Biochemist: The site on this ATP-cone domain-containing protein from an Oscillospiraceae bacterium is mostly helical, with greasy side chains lying among charged ones. How does an antibody Fv cover the grease without burying a charge unpaired?

Target: MRIIKRSGQNEKFSLNKLRLSVTYASDRSGKPLNKGDLDVVVSEIMQIIGNRDSIKSVHIKMITAGVLYVLGFREISKQYSDFKV

Starting Fv: VH: DVQLQESGPSLVKPSQTLSLTCSVTGDSRTPGAWSWIRKFPGNRLEYMGYVTSSGSTFYNPSLKSRISITRDTSKNQYYLDLNSVTTEDTATYYCANASLSYWGQGTLVTVSA VL: DIVLTQSPATLSVTPGNSVSLSCRASQSVDFALHWYQQKSHESPRLLIKFAMYSQSGIPSRFSGSGSGTDFTLSINSVETEDFGMYFCQQSDDKSYTFGGGTKLEIK

The predicted pose of the binder on its target:
């Protein structure tokens, strides 16, 4: 799967990069996710994204923030959303 | 794929506790969260709450102290208990995953004297 | 609670024509709005997540758009299998709410 950046550039999707970006926002929130909750968050994101050939980076950001929010990680969702590209 | 199936009584008397089981089969090794939803006569849907595999819960405030959602991870089963039911709790009850992408077939529960 | 208002309540369409179903939220839900189909005697089927993301196995004639308070489900060239109920659902708050539904029926 390819990620289409705002610039129009493409990059390869990395599940590890997704996990790291959530972890980074989690650490900034002051109440870090445990591994179980991180796994649930990532699993929900991947179910929504599915088996697409490409996705816009802004849409990954919105989906990730949305999943964090609905699972009760509102401060982490806010930290994730405030990250500027 | 994940499959969900609701089971429990189809008739409950007022003031009793409605108790339902959601059995999850398929790829049960994936961490997840599991929800209960009900559909009243007249096509109104109400989200009831969820439990995660780590034990975190959320309950719709409209159900407050009447609702409990629990789990038995060894059986891959999730349970709904709704206390002190009235005829207004008559509905079709569904279990689903947290993203509401997988739904059980639903079970009609009638609350009648 | 966030109220979702679906319109019209009933939409009659001849197969082959295109339709749009509306869902309006009482406050902004950003992109946290989702669409479901429910046919008689079936469970709800997820069509669209986060306003625009069609789920695996959903025909390409279904598409979603909108953000904030105003959302649309579009069905291009309606087929006979598409008739049934359509619900929107918001997840901007953990107290998820559903719209009252739109019935899509043959004209």
């Amino acid at each position: 799967m390819r990620i289409i950046k705002r610039s129009g550039q493409n990059e390869k999707f990395s599940l590890n990069k997704l996990r790291l970006s959530v972890t980074y926002a989690s650490d900034r929130s002051g109440k870090p996710l445990n591994k179980g909750d991180l796994d649930v968050v990532v699993s929900e994101i991947m179910q929504i994204i599915g088996n697409r050939d490409s996705i816009k980076s802004v849409h990954i950001k919105m989906i990730t923030a949305g999943v964090l929010y609905v699972l009760g990680f509102r401060e982490i969702s806010k930290q994730y959303s405030d990250f500027k590209v | 794929d994940v499959q969900l199936q609701e089971s429990g009584p189809s008739l409950v008397k007022p003031s009793q506790t409605l108790s339902l089981t959601c059995s999850v089969t398929g790829d049960s090794r994936t961490p997840g969260a599991w929800s209960w939803i009900r559909k009243f006569p007249g096509n109104r849907l109400e989200y009831m709450g969820y439990v995660t595999s780590s034990g975190s819960t959320f309950y719709n405030p409209s159900l407050k102290s009447r609702i409990s959602i629990t789990r038995d991870t060894s059986k891959n089963q999730y349970y709904l208990d709704l206390n002190s039911v009235t005829t207004e709790d008559t509905a079709t009850y569904y279990c689903a995953n947290a993203s509401l992408s997988y739904w059980g077939q639903g079970t009609l529960v009638t609350v009648s004297a | 609670d966030i109220v979702l208002t679906q319109s019209p309540a009933t939409l009659s369409v001849t197969p082959g024509n295109s339709v749009s179903l509306s869902c309006r939220a009482s406050q902004s839900v950003d992109f946290a709005l989702h669409w479901y189909q429910q046919k008689s005697h079936e469970s709800p089927r997820l069509l669209i997540k986060f306003a625009m993301y069609s789920q695996s196995g959903i025909p390409s004639r279904f598409s979603g758009s909108g953000s904030g308070t105003d959302f649309t489900l579009s069905i291009n060239s309606v087929e006979t299998e598409d008739f049934g109920m359509y619900f929107c659902q918001q997840s901007d708050d953990k107290s998820y709410t559903f719209g009252g539904g739109t019935k899509l029926e043959i004209k």

Structural biologist: We can examine that step by step. Every structure and outcome here is computed, and none is measured. Binder residues carry HC or LC for heavy or light chain, unprefixed residues are the target's, and numbering runs sequentially along each chain.

Biochemist: Start with LC S54R and LC K94L. LC S54, in CDR-L2, makes a backbone hydrogen bond with R52, and LC K94, in CDR-L3, rests against G72.

Structural biologist: The predicted effect is neutral, so the starting design stays. The variant has no reliable pose, which leaves its contacts unknown.

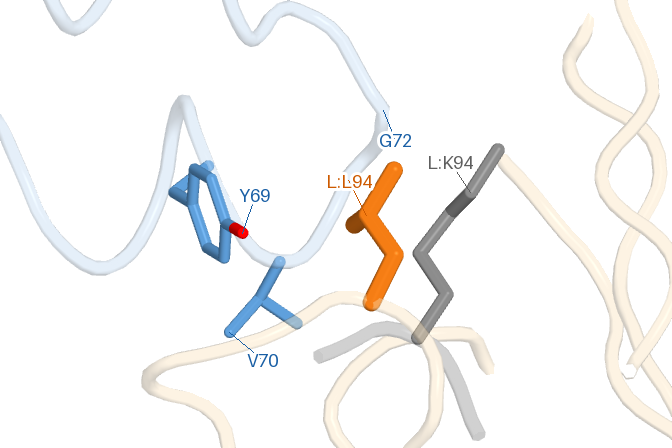
LC K94L near Y69, V70 and G72, with the old side chain gray, the new one orange and target residues blue. Each close-up shows one of several predicted models, with close polar atoms joined by dashes; the description keeps to bonds found in a majority of the models.

Biochemist: What about HC P31Y, HC G32V and LC F31E? In CDR-H1, the proline lies against D39 and V40 and the glycine grazes V40, while LC F31 covers M62.

Structural biologist: Together they are predicted to weaken binding. The pose is uncertain, but a carboxylate would plausibly be a poor partner for methionine.

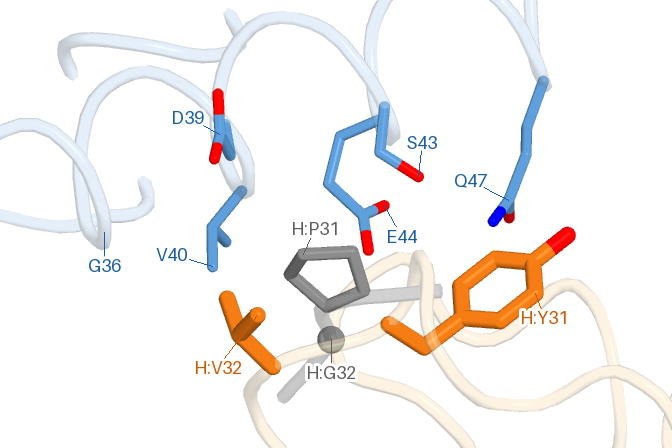
HC P31Y and HC G32V overlaid on the earlier pose, near D39 and V40.

Biochemist: In CDR-L3, take LC S91Q and LC D93W. The serine brushes Y69 and V70, and the aspartate forms a salt bridge with R74.

Structural biologist: This pair is computed to be favorable and becomes the current lead. LC Q91 reaches V70, while LC W93 lies against Y69 and makes a backbone hydrogen bond with it. The added packing may outweigh the lost salt bridge, though neither change is isolated.

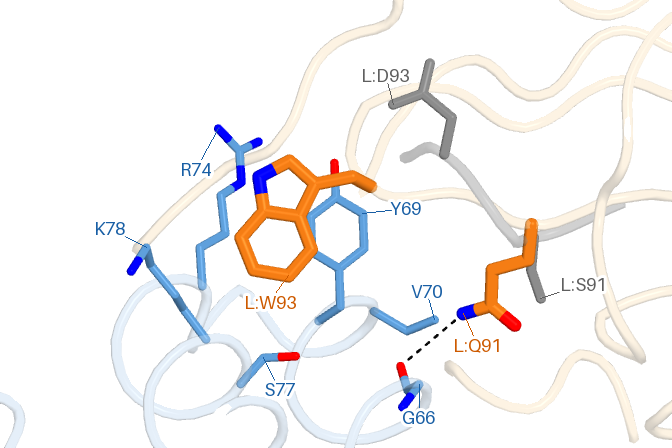
LC S91Q and LC D93W near Y69, V70 and R74, with the old binder overlaid on the new pose.

Biochemist: Next come HC Y50R, LC F50N and LC S95R. HC Y50 touches V70 and L71 and hydrogen-bonds to the backbone of V70 and G72. LC F50 covers I48, M62 and I63, and LC S95 has no lasting contact.

Structural biologist: The predicted effect is negative, with no dependable pose. Replacing two rings with polar groups probably leaves hydrophobic surface poorly covered.

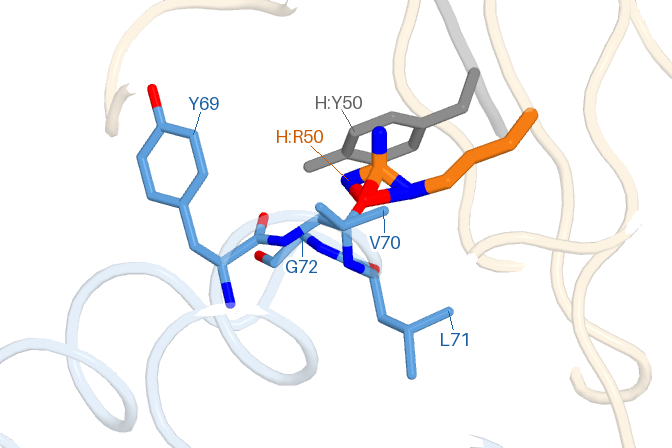
HC Y50R beside V70, L71 and G72.

Biochemist: And HC S101N with HC Y102S? Both CDR-H3 residues only skim Q47.

Structural biologist: Predicted binding is essentially unchanged, and the lead stays. The asparagine still skims Q47 and the serine loses touch, suggesting that these positions contribute little.

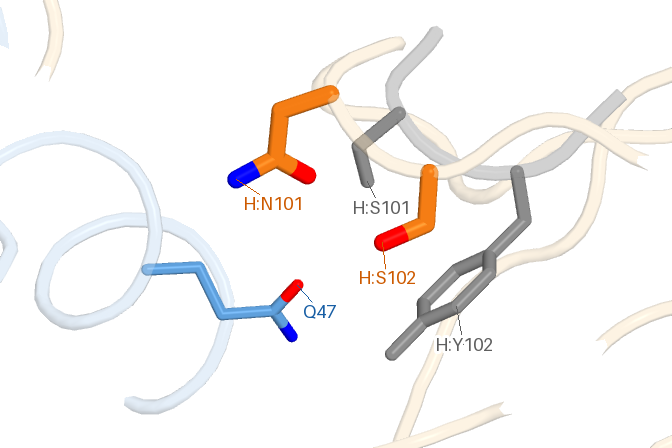
HC S101N and HC Y102S near Q47.

Biochemist: Consider HC F58T, LC F50Y and LC S54Y. HC F58 grazes R74, LC F50 sits on I48, M62 and I63, and LC S54 has its backbone bond to R52.

Structural biologist: That is computed to be strongly unfavorable. No trustworthy pose emerges, so crowding around CDR-L2 is only a guess.

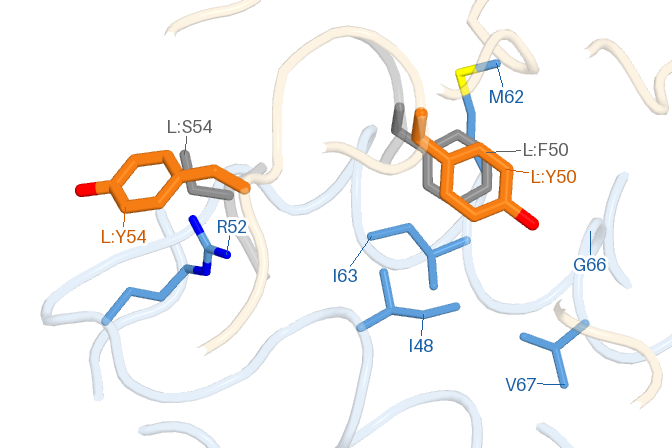
LC F50Y and LC S54Y near I48, R52, M62 and I63.

Biochemist: Suppose LC F50Y, on that same patch, comes with HC S99E and LC S95N. HC S99 hydrogen-bonds to Q47 and, through backbone, to E44. LC S95 has no regular partner.

Structural biologist: The computed effect is about nil, so nothing is kept. LC Y50 retains the ring's contacts, and tyrosine seems tolerable there. HC E99 sits near the like-charged E44, and LC N95 stays free. The pose shifts, losing the LC S54 bond, while HC P31 gains D37 and F73 and HC Y50 bonds to R74. Gains and losses may cancel.

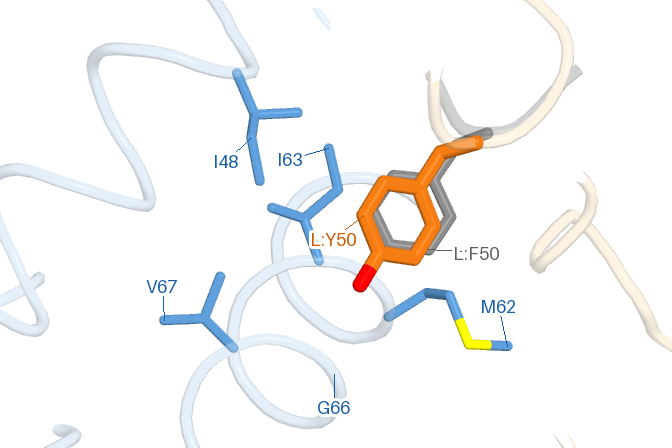
LC F50Y against I48, M62 and I63.

Biochemist: Now HC S53K, LC F50W and LC S54W. The first has no stable contact, and the others adjoin the I48 patch and R52, respectively.

Structural biologist: They are predicted to weaken binding greatly, and the complex cannot be placed with confidence. Two indoles may overfill this region.

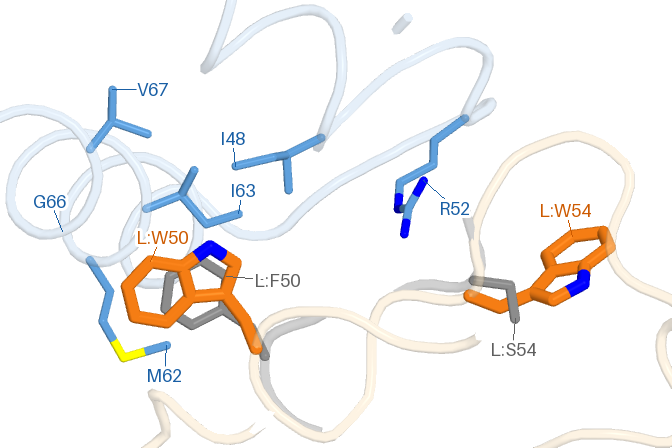
LC F50W and LC S54W near I48, R52 and I63.

Biochemist: How about HC Y50W, HC F58L and LC S54T? The old residues meet the V70 to G72 stretch, the edge of R74, and R52, in that order.

Structural biologist: The prediction hardly moves, leaving the lead in place. HC W50 touches L71 without the tyrosine's hydrogen bonds, HC L58 loses contact, and LC T54 just brushes R52. A new salt bridge from LC D92 to R74 may compensate.

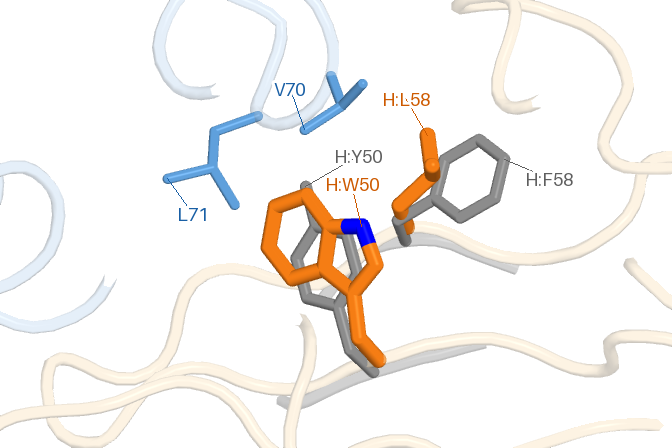
HC Y50W and HC F58L near V70 and L71, with the old binder overlaid on the new pose.

Biochemist: Take HC G32I alone, where the glycine only grazes V40.

Structural biologist: It is predicted to strengthen binding and becomes the current lead. The isoleucine nestles among D37, V40, L71 and F73, apparently filling a largely hydrophobic gap. LC F31 also gains H59, while the backbone bonds from HC S99 to E44 and LC S54 to R52 disappear. Valine here came with other changes, so its own effect remains unknown.

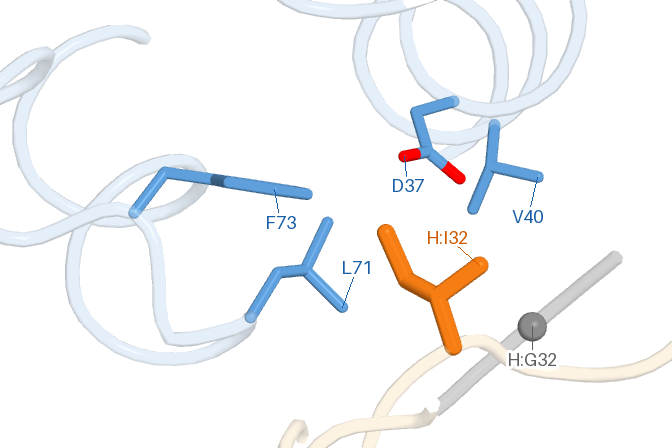
HC G32I among D37, V40, L71 and F73.

Biochemist: Then HC S99L, LC K49N and LC Y53R? HC S99 hydrogen-bonds to E44, and the framework residue LC K49 leans on I48. LC Y53 contacts I48, R52, I55 and I63 and hydrogen-bonds to H59.

Structural biologist: The predicted effect is sharply negative, and the pose is unresolved. Arginine would bring positive charge beside R52 and the isoleucines, but all three changes could disturb existing contacts.

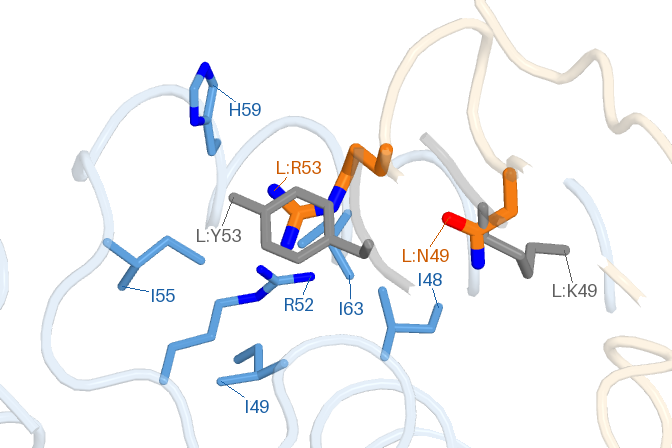
LC Y53R and LC K49N near I48, R52, I55 and H59.

Biochemist: What does HC A98G do by itself? That CDR-H3 alanine touches L71.

Structural biologist: It is computed to be unfavorable. The glycine leaves L71 and merely skims E44, so the lost methyl group may matter in this setting.

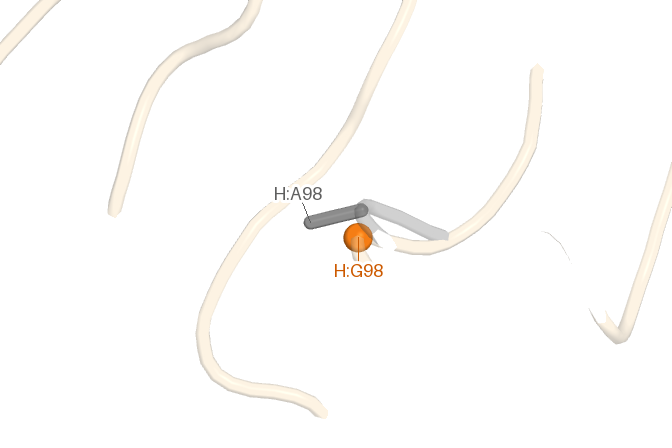
HC A98G, with the old binder overlaid on the new pose.

Biochemist: Try LC D30N with LC F50I. The aspartate brushes M62, and the phenylalanine now covers I48, I63 and G66.

Structural biologist: Predicted binding weakens. LC N30 loses contact, and LC I50 keeps I63 and G66 but trades I48 for V67. The pose shifts, gaining contacts at Q47 and Y69 while shedding others at H59, L71 and G72. A flat ring may span this patch better than a branched chain.

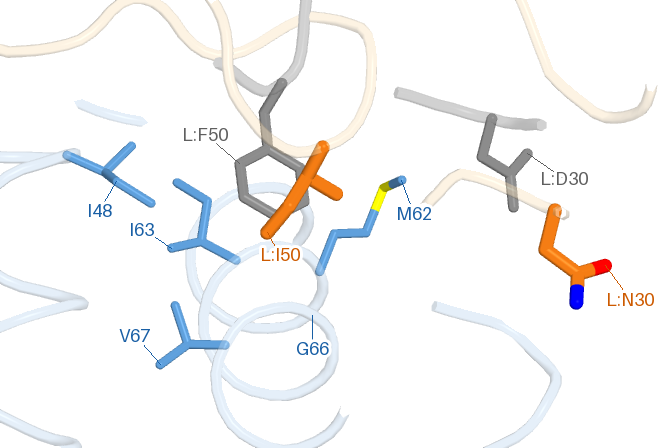
LC F50I near I48, I63, G66 and V67.

Biochemist: What if HC A98G joins LC F31I and LC W93S? The alanine touches L71, the phenylalanine covers H59 and M62, and the tryptophan lies against Y69 with a backbone bond to it.

Structural biologist: The predicted effect is positive, making this the current lead. LC I31 keeps both partners, LC S93 keeps the backbone bond, and HC G98 grazes V70. The indole seems dispensable, but these contacts don't explain the gain, especially as HC A98G alone is computed to be unfavorable.

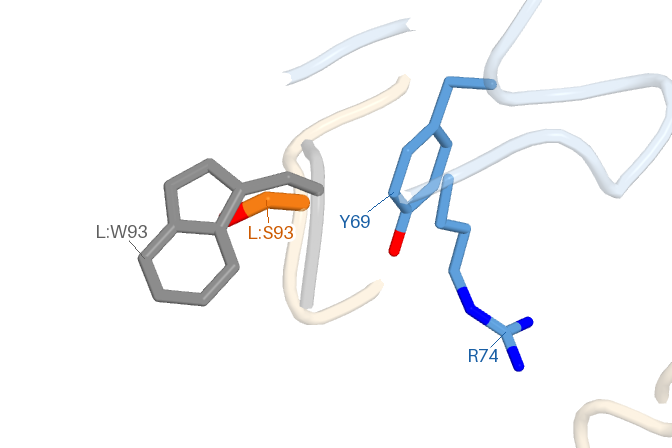
LC W93S near Y69 and R74.

Biochemist: Next are HC T57S, HC S101N and LC D92P. The threonine skims R74, the serine has no persistent contact, and the aspartate skims Y69.

Structural biologist: The set is predicted to strengthen binding and is carried forward. None of the new residues holds a steady target contact. Proline might stiffen CDR-L3 usefully, but that is speculation.

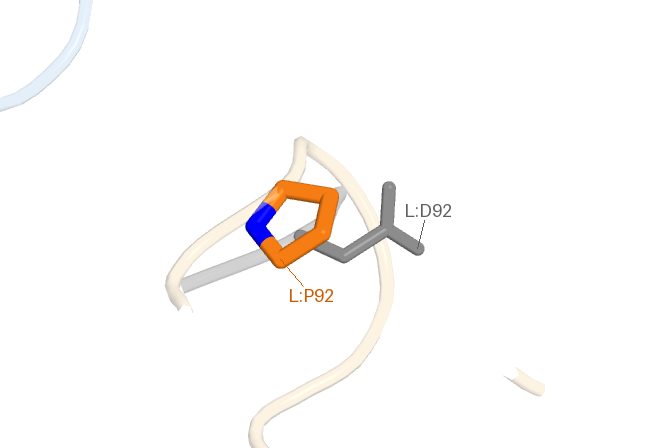
LC D92P in CDR-L3.

Biochemist: And HC S57T, LC Y53F and LC K94L? HC S57 is free, LC Y53 bonds to H59 amid R52 and the isoleucines, and LC K94 has a backbone bond with Y69.

Structural biologist: This is computed to be unfavorable. LC F53 keeps the other contacts but loses H59, which LC M52 now touches. LC L94 only brushes Y69 and R74, and HC T57 remains free. Either lost hydrogen bond could contribute.

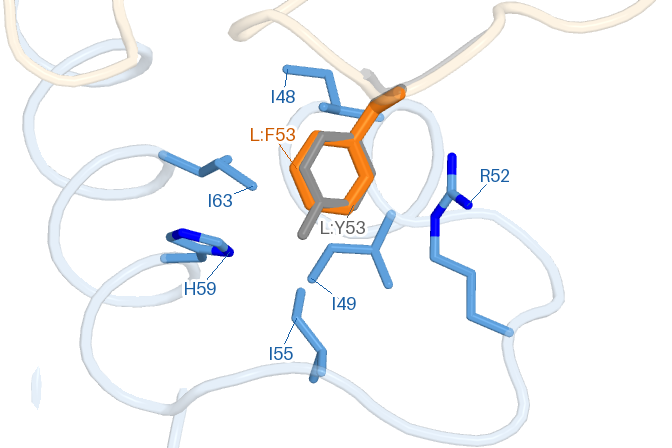
LC Y53F near I48, R52, I55, H59 and I63.

Biochemist: Consider HC T52F, LC K49V and LC Y53H. The threonine grazes L71 and G72, the lysine leans on I48, and the tyrosine holds H59 and its neighbors.

Structural biologist: A large negative effect is predicted, without a credible pose. Shorter side chains at the two LC positions may uncover I48, though the added HC ring could also interfere.

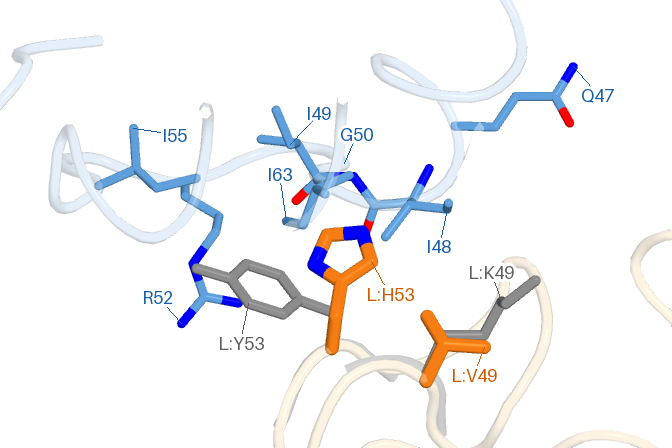
LC Y53H and LC K49V overlaid on the earlier pose, near I48, R52 and I55.

Biochemist: What about LC D30Q, LC Y53F and LC Q91S? LC D30 now lies against M62, LC Y53 bonds to H59, and LC Q91 touches V70 and hydrogen-bonds to the G66 backbone.

Structural biologist: They are predicted to weaken binding. LC Q30 keeps M62, but LC S91 loses the G66 bond and hardly reaches V70. LC F53 adds I49 yet again gives up H59, which LC M52 contacts. Both phenylalanine variants suggest that the hydroxyl matters, though neither isolates it.

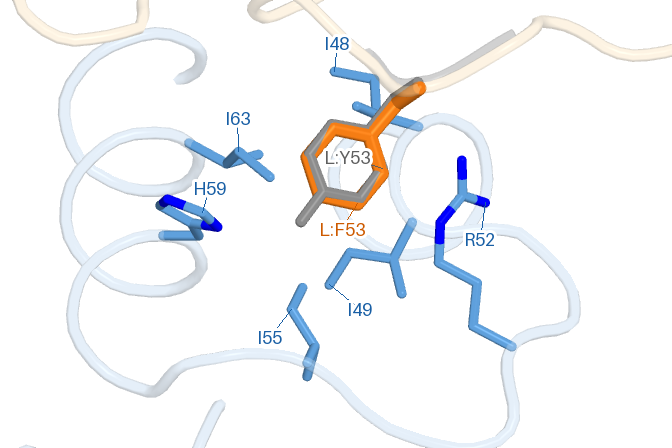
LC Y53F near I48, I49, I55 and H59.

Biochemist: Which design comes out best, and what does this target want?

Structural biologist: The current lead carries HC G32I, HC T57S, HC A98G, HC S101N, LC F31I, LC S91Q, LC D92P and LC D93S. It is predicted to bind far better than the start, with moderate confidence in its interface.

Final Fv: VH: DVQLQESGPSLVKPSQTLSLTCSVTGDSRTPIAWSWIRKFPGNRLEYMGYVTSSGSSFYNPSLKSRISITRDTSKNQYYLDLNSVTTEDTATYYCANGSLNYWGQGTLVTVSA VL: DIVLTQSPATLSVTPGNSVSLSCRASQSVDIALHWYQQKSHESPRLLIKFAMYSQSGIPSRFSGSGSGTDFTLSINSVETEDFGMYFCQQQPSKSYTFGGGTKLEIK

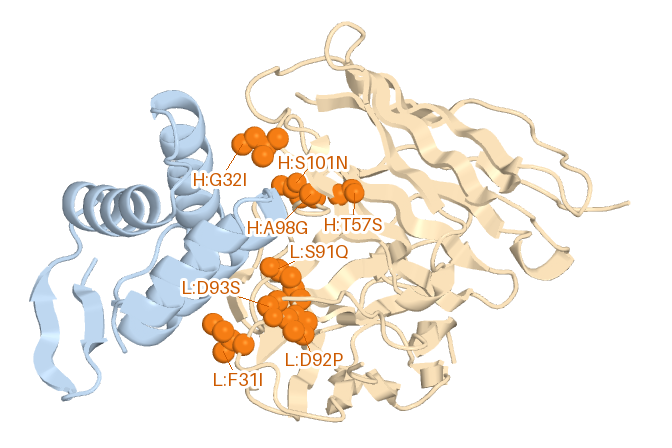
The final complex, with the target pale blue, the binder pale orange and side chains that differ from the start as orange spheres.

Structural biologist: The predictions favor covering two hydrophobic patches. HC I32 fills the one formed by V40, L71 and F73, and is the only gain traced to a single change. The patch around I48 and I63 suits a phenyl-sized ring at LC F50 and a tyrosine at LC Y53, bonded to H59, with LC K49 alongside. Nearby, LC I31 supplies a nonpolar cover for M62.

Around those patches, the models favor uncharged hydrogen bonding: LC Q91 to the G66 backbone, HC S99 to E44, HC Y50 to R74, and backbone bonds from LC S93 and LC K94 to Y69. A salt bridge to R74 appears optional. On the evidence of combined changes, they argue against replacing LC Y53, shortening LC K49, putting bulky aromatics at LC S54, or swapping the interface rings for charged or small polar side chains.